# Designing a minibinder for a Bacteroidota response regulator

The target is a response regulator transcription factor from Bacteroidota, possibly just one domain of it.

Target sequence: MNCIIVDDEPIARDILKTYIAQIPYLTLVASCEDAFEAMRILNEKEIDLIILDINMPRLSGFEMLRSLKKYPAVIITSAYGEFALEGFELSVIDYLLKPFSFPRFVQATEKAVNKGHDAAVPAQTTDHEDFVMVKSDKKLARILLKEIEYAEAYGNYIFIYRNTGDRIMSKQTLTQFEEQLPGNRFVRIHKSFVLSLTAVKYLEGNEITLNSRKLPIGKVYRDELMRRLY

Starting binder: DPTIEPEQLELIKGFIDESFEKFRRTRDAAYLRDALGYLKYLYTLYKYDPRARRVFEEGFEEFLELLGEYREEQAAKAQ

Predicted starting complex, target first:
Amino acid sequence: MNCIIVDDEPIARDILKTYIAQIPYLTLVASCEDAFEAMRILNEKEIDLIILDINMPRLSGFEMLRSLKKYPAVIITSAYGEFALEGFELSVIDYLLKPFSFPRFVQATEKAVNKGHDAAVPAQTTDHEDFVMVKSDKKLARILLKEIEYAEAYGNYIFIYRNTGDRIMSKQTLTQFEEQLPGNRFVRIHKSFVLSLTAVKYLEGNEITLNSRKLPIGKVYRDELMRRLY
Amino acid sequence: DPTIEPEQLELIKGFIDESFEKFRRTRDAAYLRDALGYLKYLYTLYKYDPRARRVFEEGFEEFLELLGEYREEQAAKAQ
């Protein structure tokens, strides 16, 4: 199998090179320090496996995967304090928590030989619905994702607006709240707003219309929003 | 800064453990999704509360193990 390493840390790349050299069914094609180098190689060569660090500057490993129409087998590597849990909505072979042993790495690469594995958490097939936990007024609330229309930053708080017509106030940052949300269903559109893609009615100029109101689109956020809608 | 009361942390830990037990009994991936929801909440506390960090780390390791088992089971069925 032709594989590439994608990690911005030289020591991490060196460890993986040493591991790959001991695995007879793997051939290291390239060792990339960023997502842009990796995407160039994916265009130029036939690659069967990507060993991908998610926490890279400028373009994260998850942003790289989302930008590809299709990608080969992927093994994610991450440290506890560095990874984004939204990666479990992507189709990857395995997740390796740093530091990982050689046997654990071998186990993950063996899964890549059987390309039938889907590493993403499967779609729900029961009455269970996805939710986010929110602390509001010292109470924990379980909020169904399907109920969330958008969230708004307000001082040291956020307001979570639900399609049920109410809102929940929580002491946290919009960024902290966004980290709990699946990236395939929610998008940051402004420094002050995160919205559910299903709540969008239409977009006009620099505004987006929801069921309940119009929200401004920040310039920095427009390109990602447009990719998600079209 | 985000905070959690000790009683609430114990409740969240209990919900995670219950989700894993239900998954072990049923092999229904919905229970892994439930556990992930609770773990995502604990992760918002990761940098600020050592107790929540420990609960998250232990729960997340178990989550990865169970998800790995589930994926192997699905691959075997596809053959």
């Amino acid at each position: 199998m032709n594989c590439i390493i994608v990690d911005d840390e030289p020591i991490a790349r060196d460890i993986l090179k040493t591991y790959i050299a001991q695995i007879p069914y793997l051939t290291l094609v390239a060792s990339c320090e960023d997502a842009f180098e990796a995407m160039r190689i994916l265009n130029e060569k036939e690659i069967d496996l990507i060993i991908l660090d998610i926490n890279m500057p400028r373009l994260s490993g998850f942003e790289m995967l989302r930008s590809l129409k299709k990608y080969p087998a992927v093994i994610i590597t991450s440290a506890y304090g560095e990874f984004a849990l939204e990666g479990f909505e992507l189709s990857v072979i395995d997740y390796l928590l740093k530091p990982f042993s050689f046997p654990r790495f071998v186990q993950a690469t063996e899964k890549a030989v059987n390309k039938g594995h889907d590493a993403a958490v499967p779609a729900q097939t029961t009455d269970h619905e996805d939710f986010v936990m929110v602390k509001s007024d010292k109470k924990l609330a379980r909020i169904l994702l399907k109920e969330i229309e958008y969230a708004e930053a307000y001082g040291n708080y956020i307001f979570i607006y639900r399609n049920t017509g109410d809102r929940i106030m929580s002491k946290q940052t919009l960024t902290q709240f966004e980290e709990q949300l699946p990236g395939n269903r929610f998008v940051r559109i402004h420094k002050s707003f995160v919205l559910s893609l299903t709540a969008v009615k239409y977009l006009e100029g620099n505004e987006i219309t929801l069921n309940s109101r119009k929200l401004p689109i920040g310039k920095v956020y427009r390109d990602e929003l447009m990719r998600r809608l079209y | 800064d985000p905070t959690i009361e000790p009683e609430q942390l114990e409740l969240i830990k209990g919900f995670i453990d219950e989700s894993f037990e239900k998954f072990r009994r049923t092999r229904d991936a919905a229970y892994l999704r439930d556990a992930l929801g609770y773990l995502k909440y604990l992760y918002t506390l990761y940098k600020y509360d050592p107790r929540a960090r420990r609960v998250f780390e232990e729960g997340f390791e178990e989550f990865l193990e169970l998800l790995g088992e589930y994926r192997e089971e699905q691959a075997a069925k596809a053959q």

Every structure here is predicted, and the binding outcomes are computed from those models rather than measured.

## The face of helix 2

Trial 1 is L36K, after which the binder is predicted to bind more weakly than the starting design, our initial baseline. Binder L36 rests against target F88. With lysine there is no reliable pose to inspect, though placing a charge against an aromatic, hydrophobic patch is a plausible cost. L36 stays.

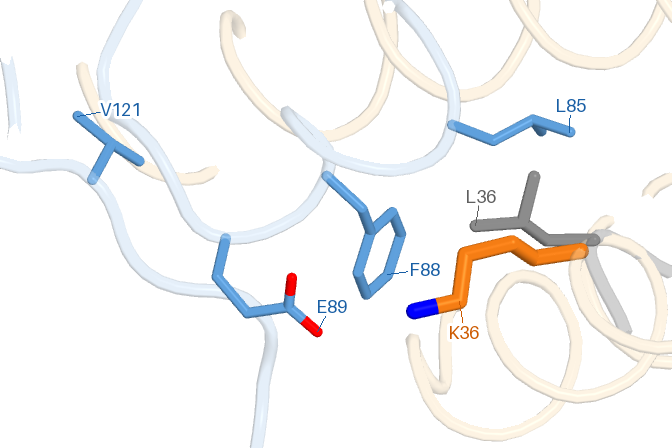
L36K, with the old side chain in gray, the new one in orange and target L85, F88, E89 and V121 in blue. Dashes in these pictures mark polar contacts in a single prediction; a bond that most other predictions lack is treated as absent in the text.

Trial 2 combines G37A, Y41F and T44I, and the modelled variant looks like a far better binder than the baseline. Binder G37 only grazes target F131, whereas alanine settles against it and generally suits a helix better. Binder F41 keeps the tyrosine's contacts with target M133 and L140 and adds V134 and K135. Binder I44 meets target Q180, as threonine does.

A snugger nonpolar fit probably explains the gain, but no single mutation can take the credit. All three enter the baseline.

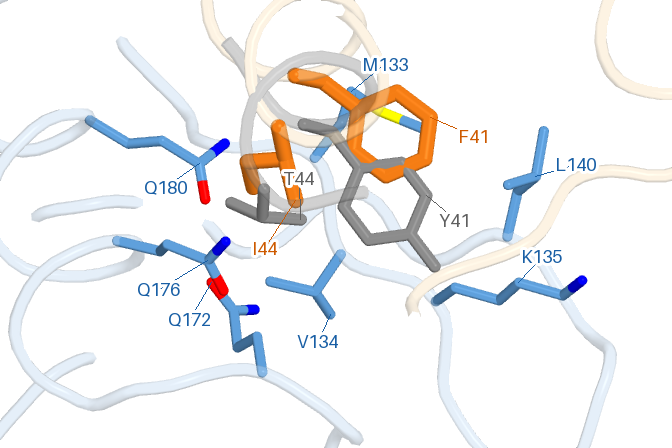
Y41F and T44I among target M133, V134, K135, L140 and Q180.

Trial 3 makes Y38W, and the complex is predicted to be far less stable. Both rings lie against target F131 and M133, so the contacts don't explain the drop. The larger indole may simply fit this strand surface badly. The baseline keeps Y38.

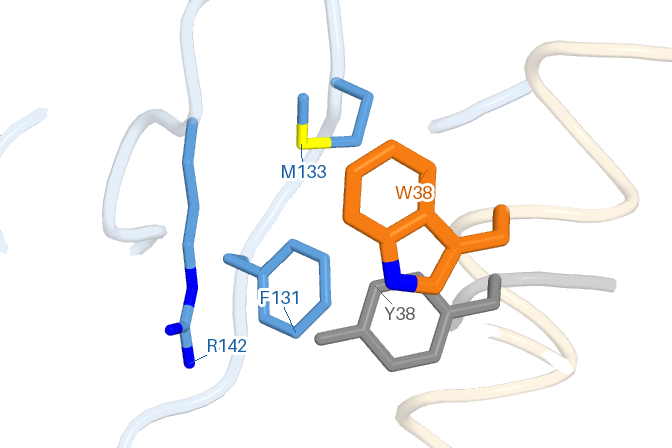
Y38W beside target F131, M133 and R142.

## Around the rim

Trial 4 brings in I4Q, A30T and Y70E. Predicted affinity: about the same. Binder position 4, in the N-terminal loop, trades a glancing touch on target K135 for one on K138. Binder positions 30 and 70 keep their respective target partners, H128 and P122. These sites appear tolerant of polar replacements, at least together, and none is carried forward.

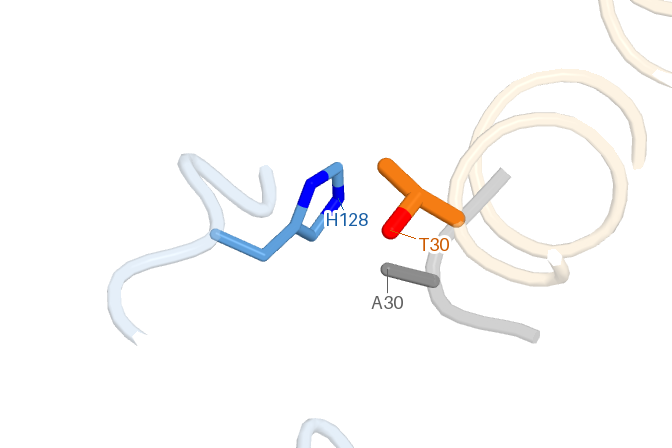
A30T next to target H128.

In trial 5, following I44A, the binder is expected to bind about as strongly as before. Alanine gives up the isoleucine's contact with target Q180, while binder F60 picks up target L97. The bulk of I44 thus seems dispensable, which hints that trial 2 owes more to its other mutations or to removing threonine. I44 remains in the baseline.

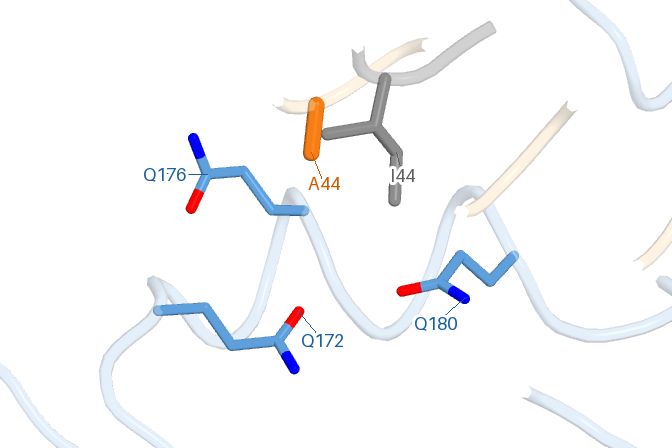
I44A near target Q172, Q176 and Q180.

## Opposite target D130 and F131

Trial 6 is the R33H, A37L and K40Q variant, which looks like a far worse binder in the prediction. Binder R33 forms a salt bridge with target D130 and hydrogen bonds to the backbone of target P122 and A123. Histidine hydrogen-bonds to D130 but loses the salt bridge and those backbone bonds. Binder Q40 keeps the lysine's bond to the target Q180 backbone but not its packing against L85 and Q180, and binder L37 still meets target F131.

Losing two long cationic side chains could be responsible, as could crowding at position 37. The set is dropped.

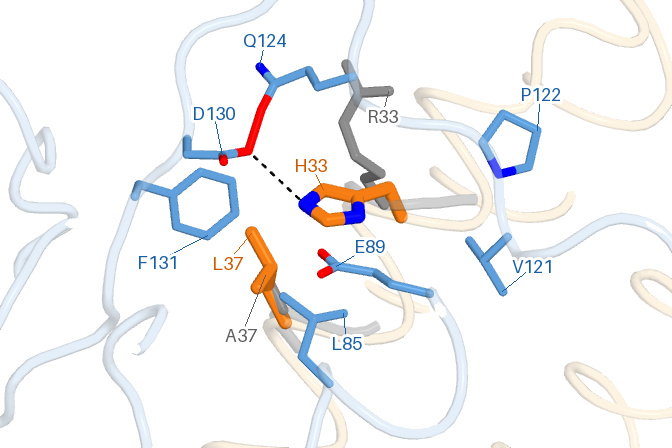
R33H and A37L with target L85, P122, Q124, D130 and F131.

Trial 7 makes A37W alone, and the computed complex is less stable. Where alanine touches only target F131, tryptophan also reaches L85, D130, L145 and P182, and hydrogen-bonds to D130. More contact need not mean a better fit: this position probably sits so close to the target that a large ring is hard to accommodate. A37 stays.

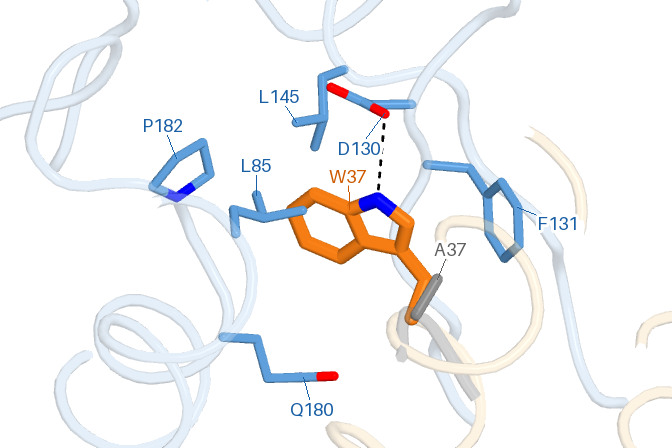
A37W amid target L85, D130, F131, L145 and P182.

Trial 8 groups E10A, A37F and I44T. Computed affinity: worsened. Binder position 10 has no lasting target contact either way, and binder T44 still meets target Q180. Binder F37 extends beyond target F131 to D130 and L145. The resemblance to trial 7 makes bulk at position 37 the leading suspect, although the other mutations may contribute. The baseline is unchanged.

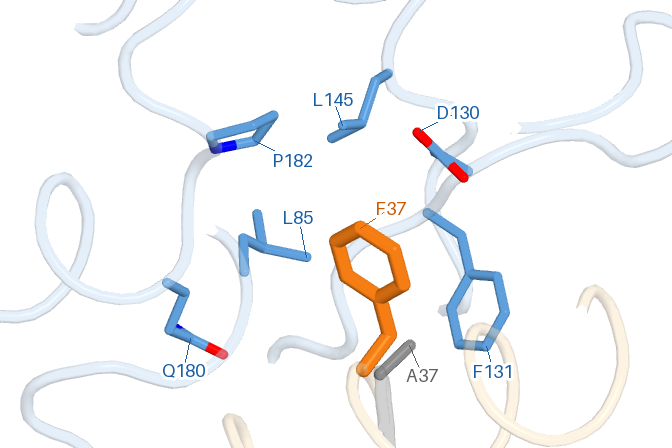
A37F facing target D130, F131 and L145.

## The flanks: the N-terminal region and the target's F83 to F88 patch

Trial 9 pairs T3N with Y43I, and the binder is predicted to bind more weakly. Binder N3 retains the backbone hydrogen bond to target K135 but lacks the one made by the threonine side chain. Binder I43 touches target F83, as tyrosine does. Either the missing bond or the loss of an aromatic ring might account for the result, and neither mutation is kept.

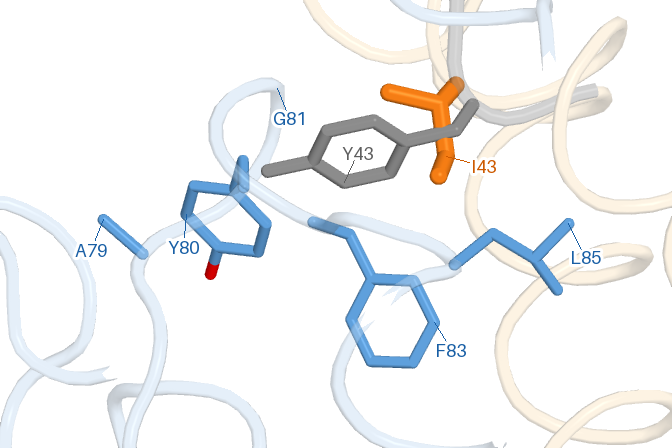
Y43I near target Y80, G81, F83 and L85.

Trial 10, the L36M and R71M variant, models as neither a better nor a worse binder than the baseline. Binder position 36 stays hydrophobic and switches from target F88 to L85. Binder R71 hydrogen-bonds to the backbone of target L90 and V92, while methionine merely brushes V92. Those bonds seem to be worth little, unless the two mutations offset each other. Both are left behind.

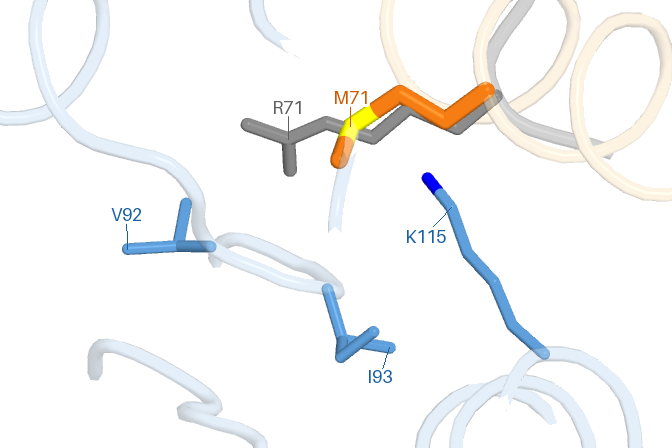
R71M near target V92, I93 and K115, with the old binder laid onto the new pose.

Trial 11 makes L67W, and the complex is predicted to be more stable. In the baseline, binder L67 on helix 3 has no consistent partner. Tryptophan reaches target F88, V92 and D94, and binder Y46 and F56 also gain contact with target F83. Unlike positions 37 and 38, which already touch the target, this site apparently has a gap for an indole to fill. W67 joins the baseline.

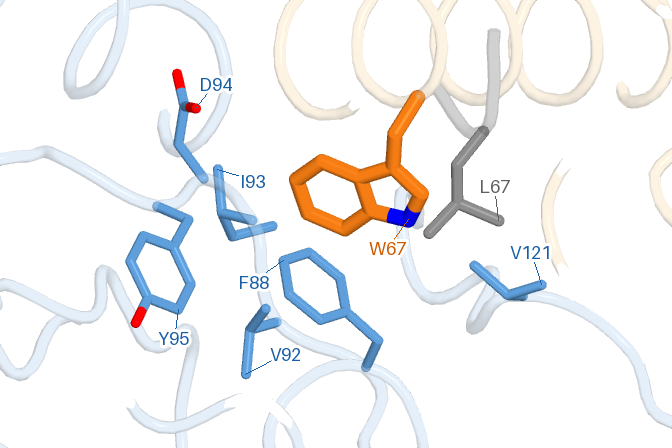
L67W with target F88, V92, D94 and Y95.

Trial 12 applies two reversions, F41Y and W67L. Expected affinity: worsened. Binder Y41 holds on to target M133, V134 and L140 but loses K135. Binder L67 touches target F88 in this model, without reaching V92 or D94. That agrees with trial 11, but it can't tell us what the tyrosine hydroxyl costs by itself. F41 and W67 stay.

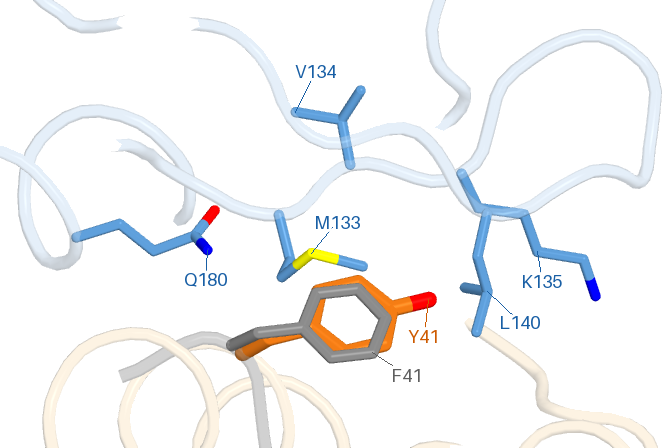
F41Y beside target M133, V134, K135 and L140.

## Along helices 1 and 3

In trial 13, following E73D, predicted binding is about as strong as before. Neither side chain at this helix 3 position engages the target steadily, and the charge is conserved, so there is little reason for a change. The baseline keeps E73.

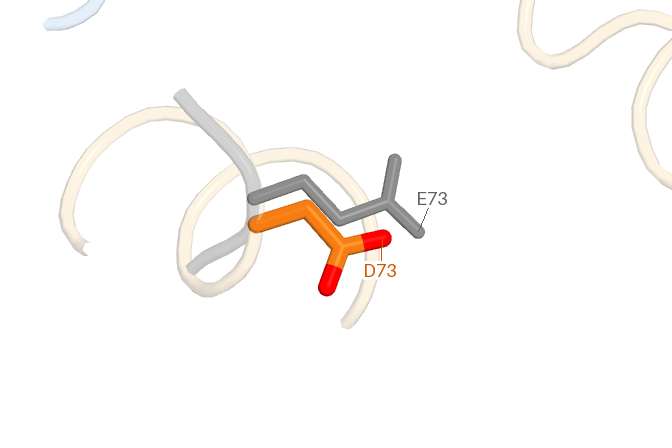
E73D, with no target residue close enough to be drawn.

Trial 14 is the Q8E and I44T variant, which the prediction makes a worse binder than the baseline. On helix 1, binder E8 still lies against target L140, but exchanges the glutamine's hydrogen bond to the target K138 backbone for a salt bridge with K135. That target lysine meanwhile loses a hydrogen bond to binder T3 and its contact with binder F41. Binder T44 keeps target Q180 but loses Q176, which isoleucine reaches in this baseline.

The salt bridge may displace more than it adds, though threonine could also be at fault. Both mutations are dropped.

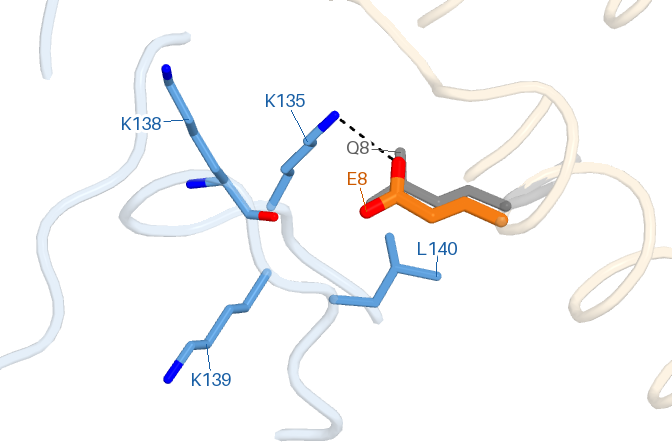
Q8E with target K135, K138, K139 and L140.

Trial 15 combines L36A and F60L, and the modelled complex is more stable. Binder position 36 leaves target F88 and only skims L85. On helix 3, binder F60 spans target F83, L85, F88, Y95 and L97, whereas leucine touches just G81 and L85.

The pose shifts, bringing binder L32 and R33 against target F88. Target K135 now hydrogen-bonds to binder Q8 in place of T3. Smaller side chains may let the helices seat better, but the two effects can't be separated. Both mutations are carried forward.

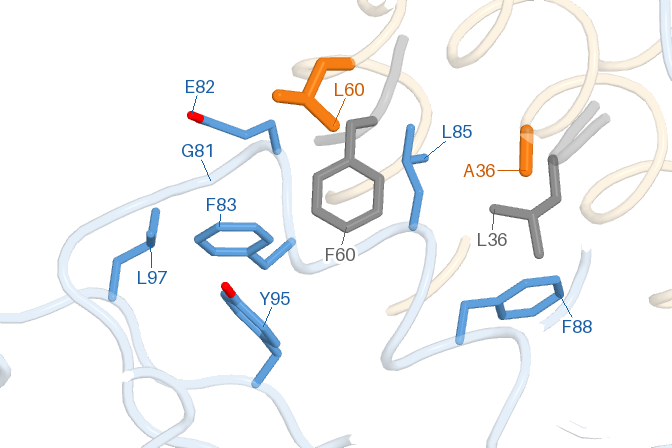
F60L and L36A among target G81, F83, L85, F88, Y95 and L97.

## The interface as a whole

The best design overall comes from trial 15. It carries L36A, G37A, Y41F, T44I, F60L and L67W, has a confidently modelled interface and is predicted to bind far better than the start.

Final binder: DPTIEPEQLELIKGFIDESFEKFRRTRDAAYLRDAAAYLKFLYILYKYDPRARRVFEEGLEEFLELWGEYREEQAAKAQ

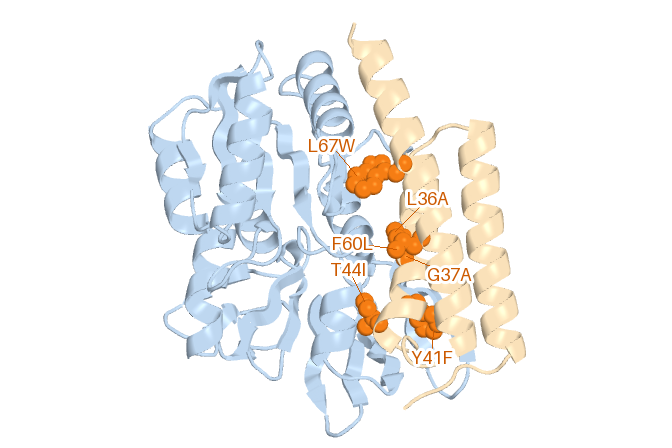
The whole final complex, with the target pale blue, the binder pale orange and side chains that differ from the start as orange spheres.

The predictions favor a closely fitted, largely nonpolar helix 2 face against target F131, M133 and L140. That means alanine at binder position 37, tyrosine rather than tryptophan at 38 and phenylalanine at 41, although the gain from A37 and F41 is seen only in combination. Against the target's L85, F88 and V92 surface, they favor a large aromatic at binder position 67 and the smaller nonpolar pair of A36 and L60.

Around that core, the favored designs keep binder R33 paired with target D130, binder K40 near target E89 and Q180, and binder Q8 bonded to the target K138 backbone. The support for each comes from combined mutations. Binder positions 4, 30, 70, 71 and 73 look more forgiving, and 44 accepts isoleucine or alanine, while both trials that restore threonine fare worse.

On the binder, the predictions argue against lysine at 36, bulky residues at 37 and tryptophan at 38. They favor adding bulk where a side chain falls short of the target, as at 67, and leaving it off where the fit is already close.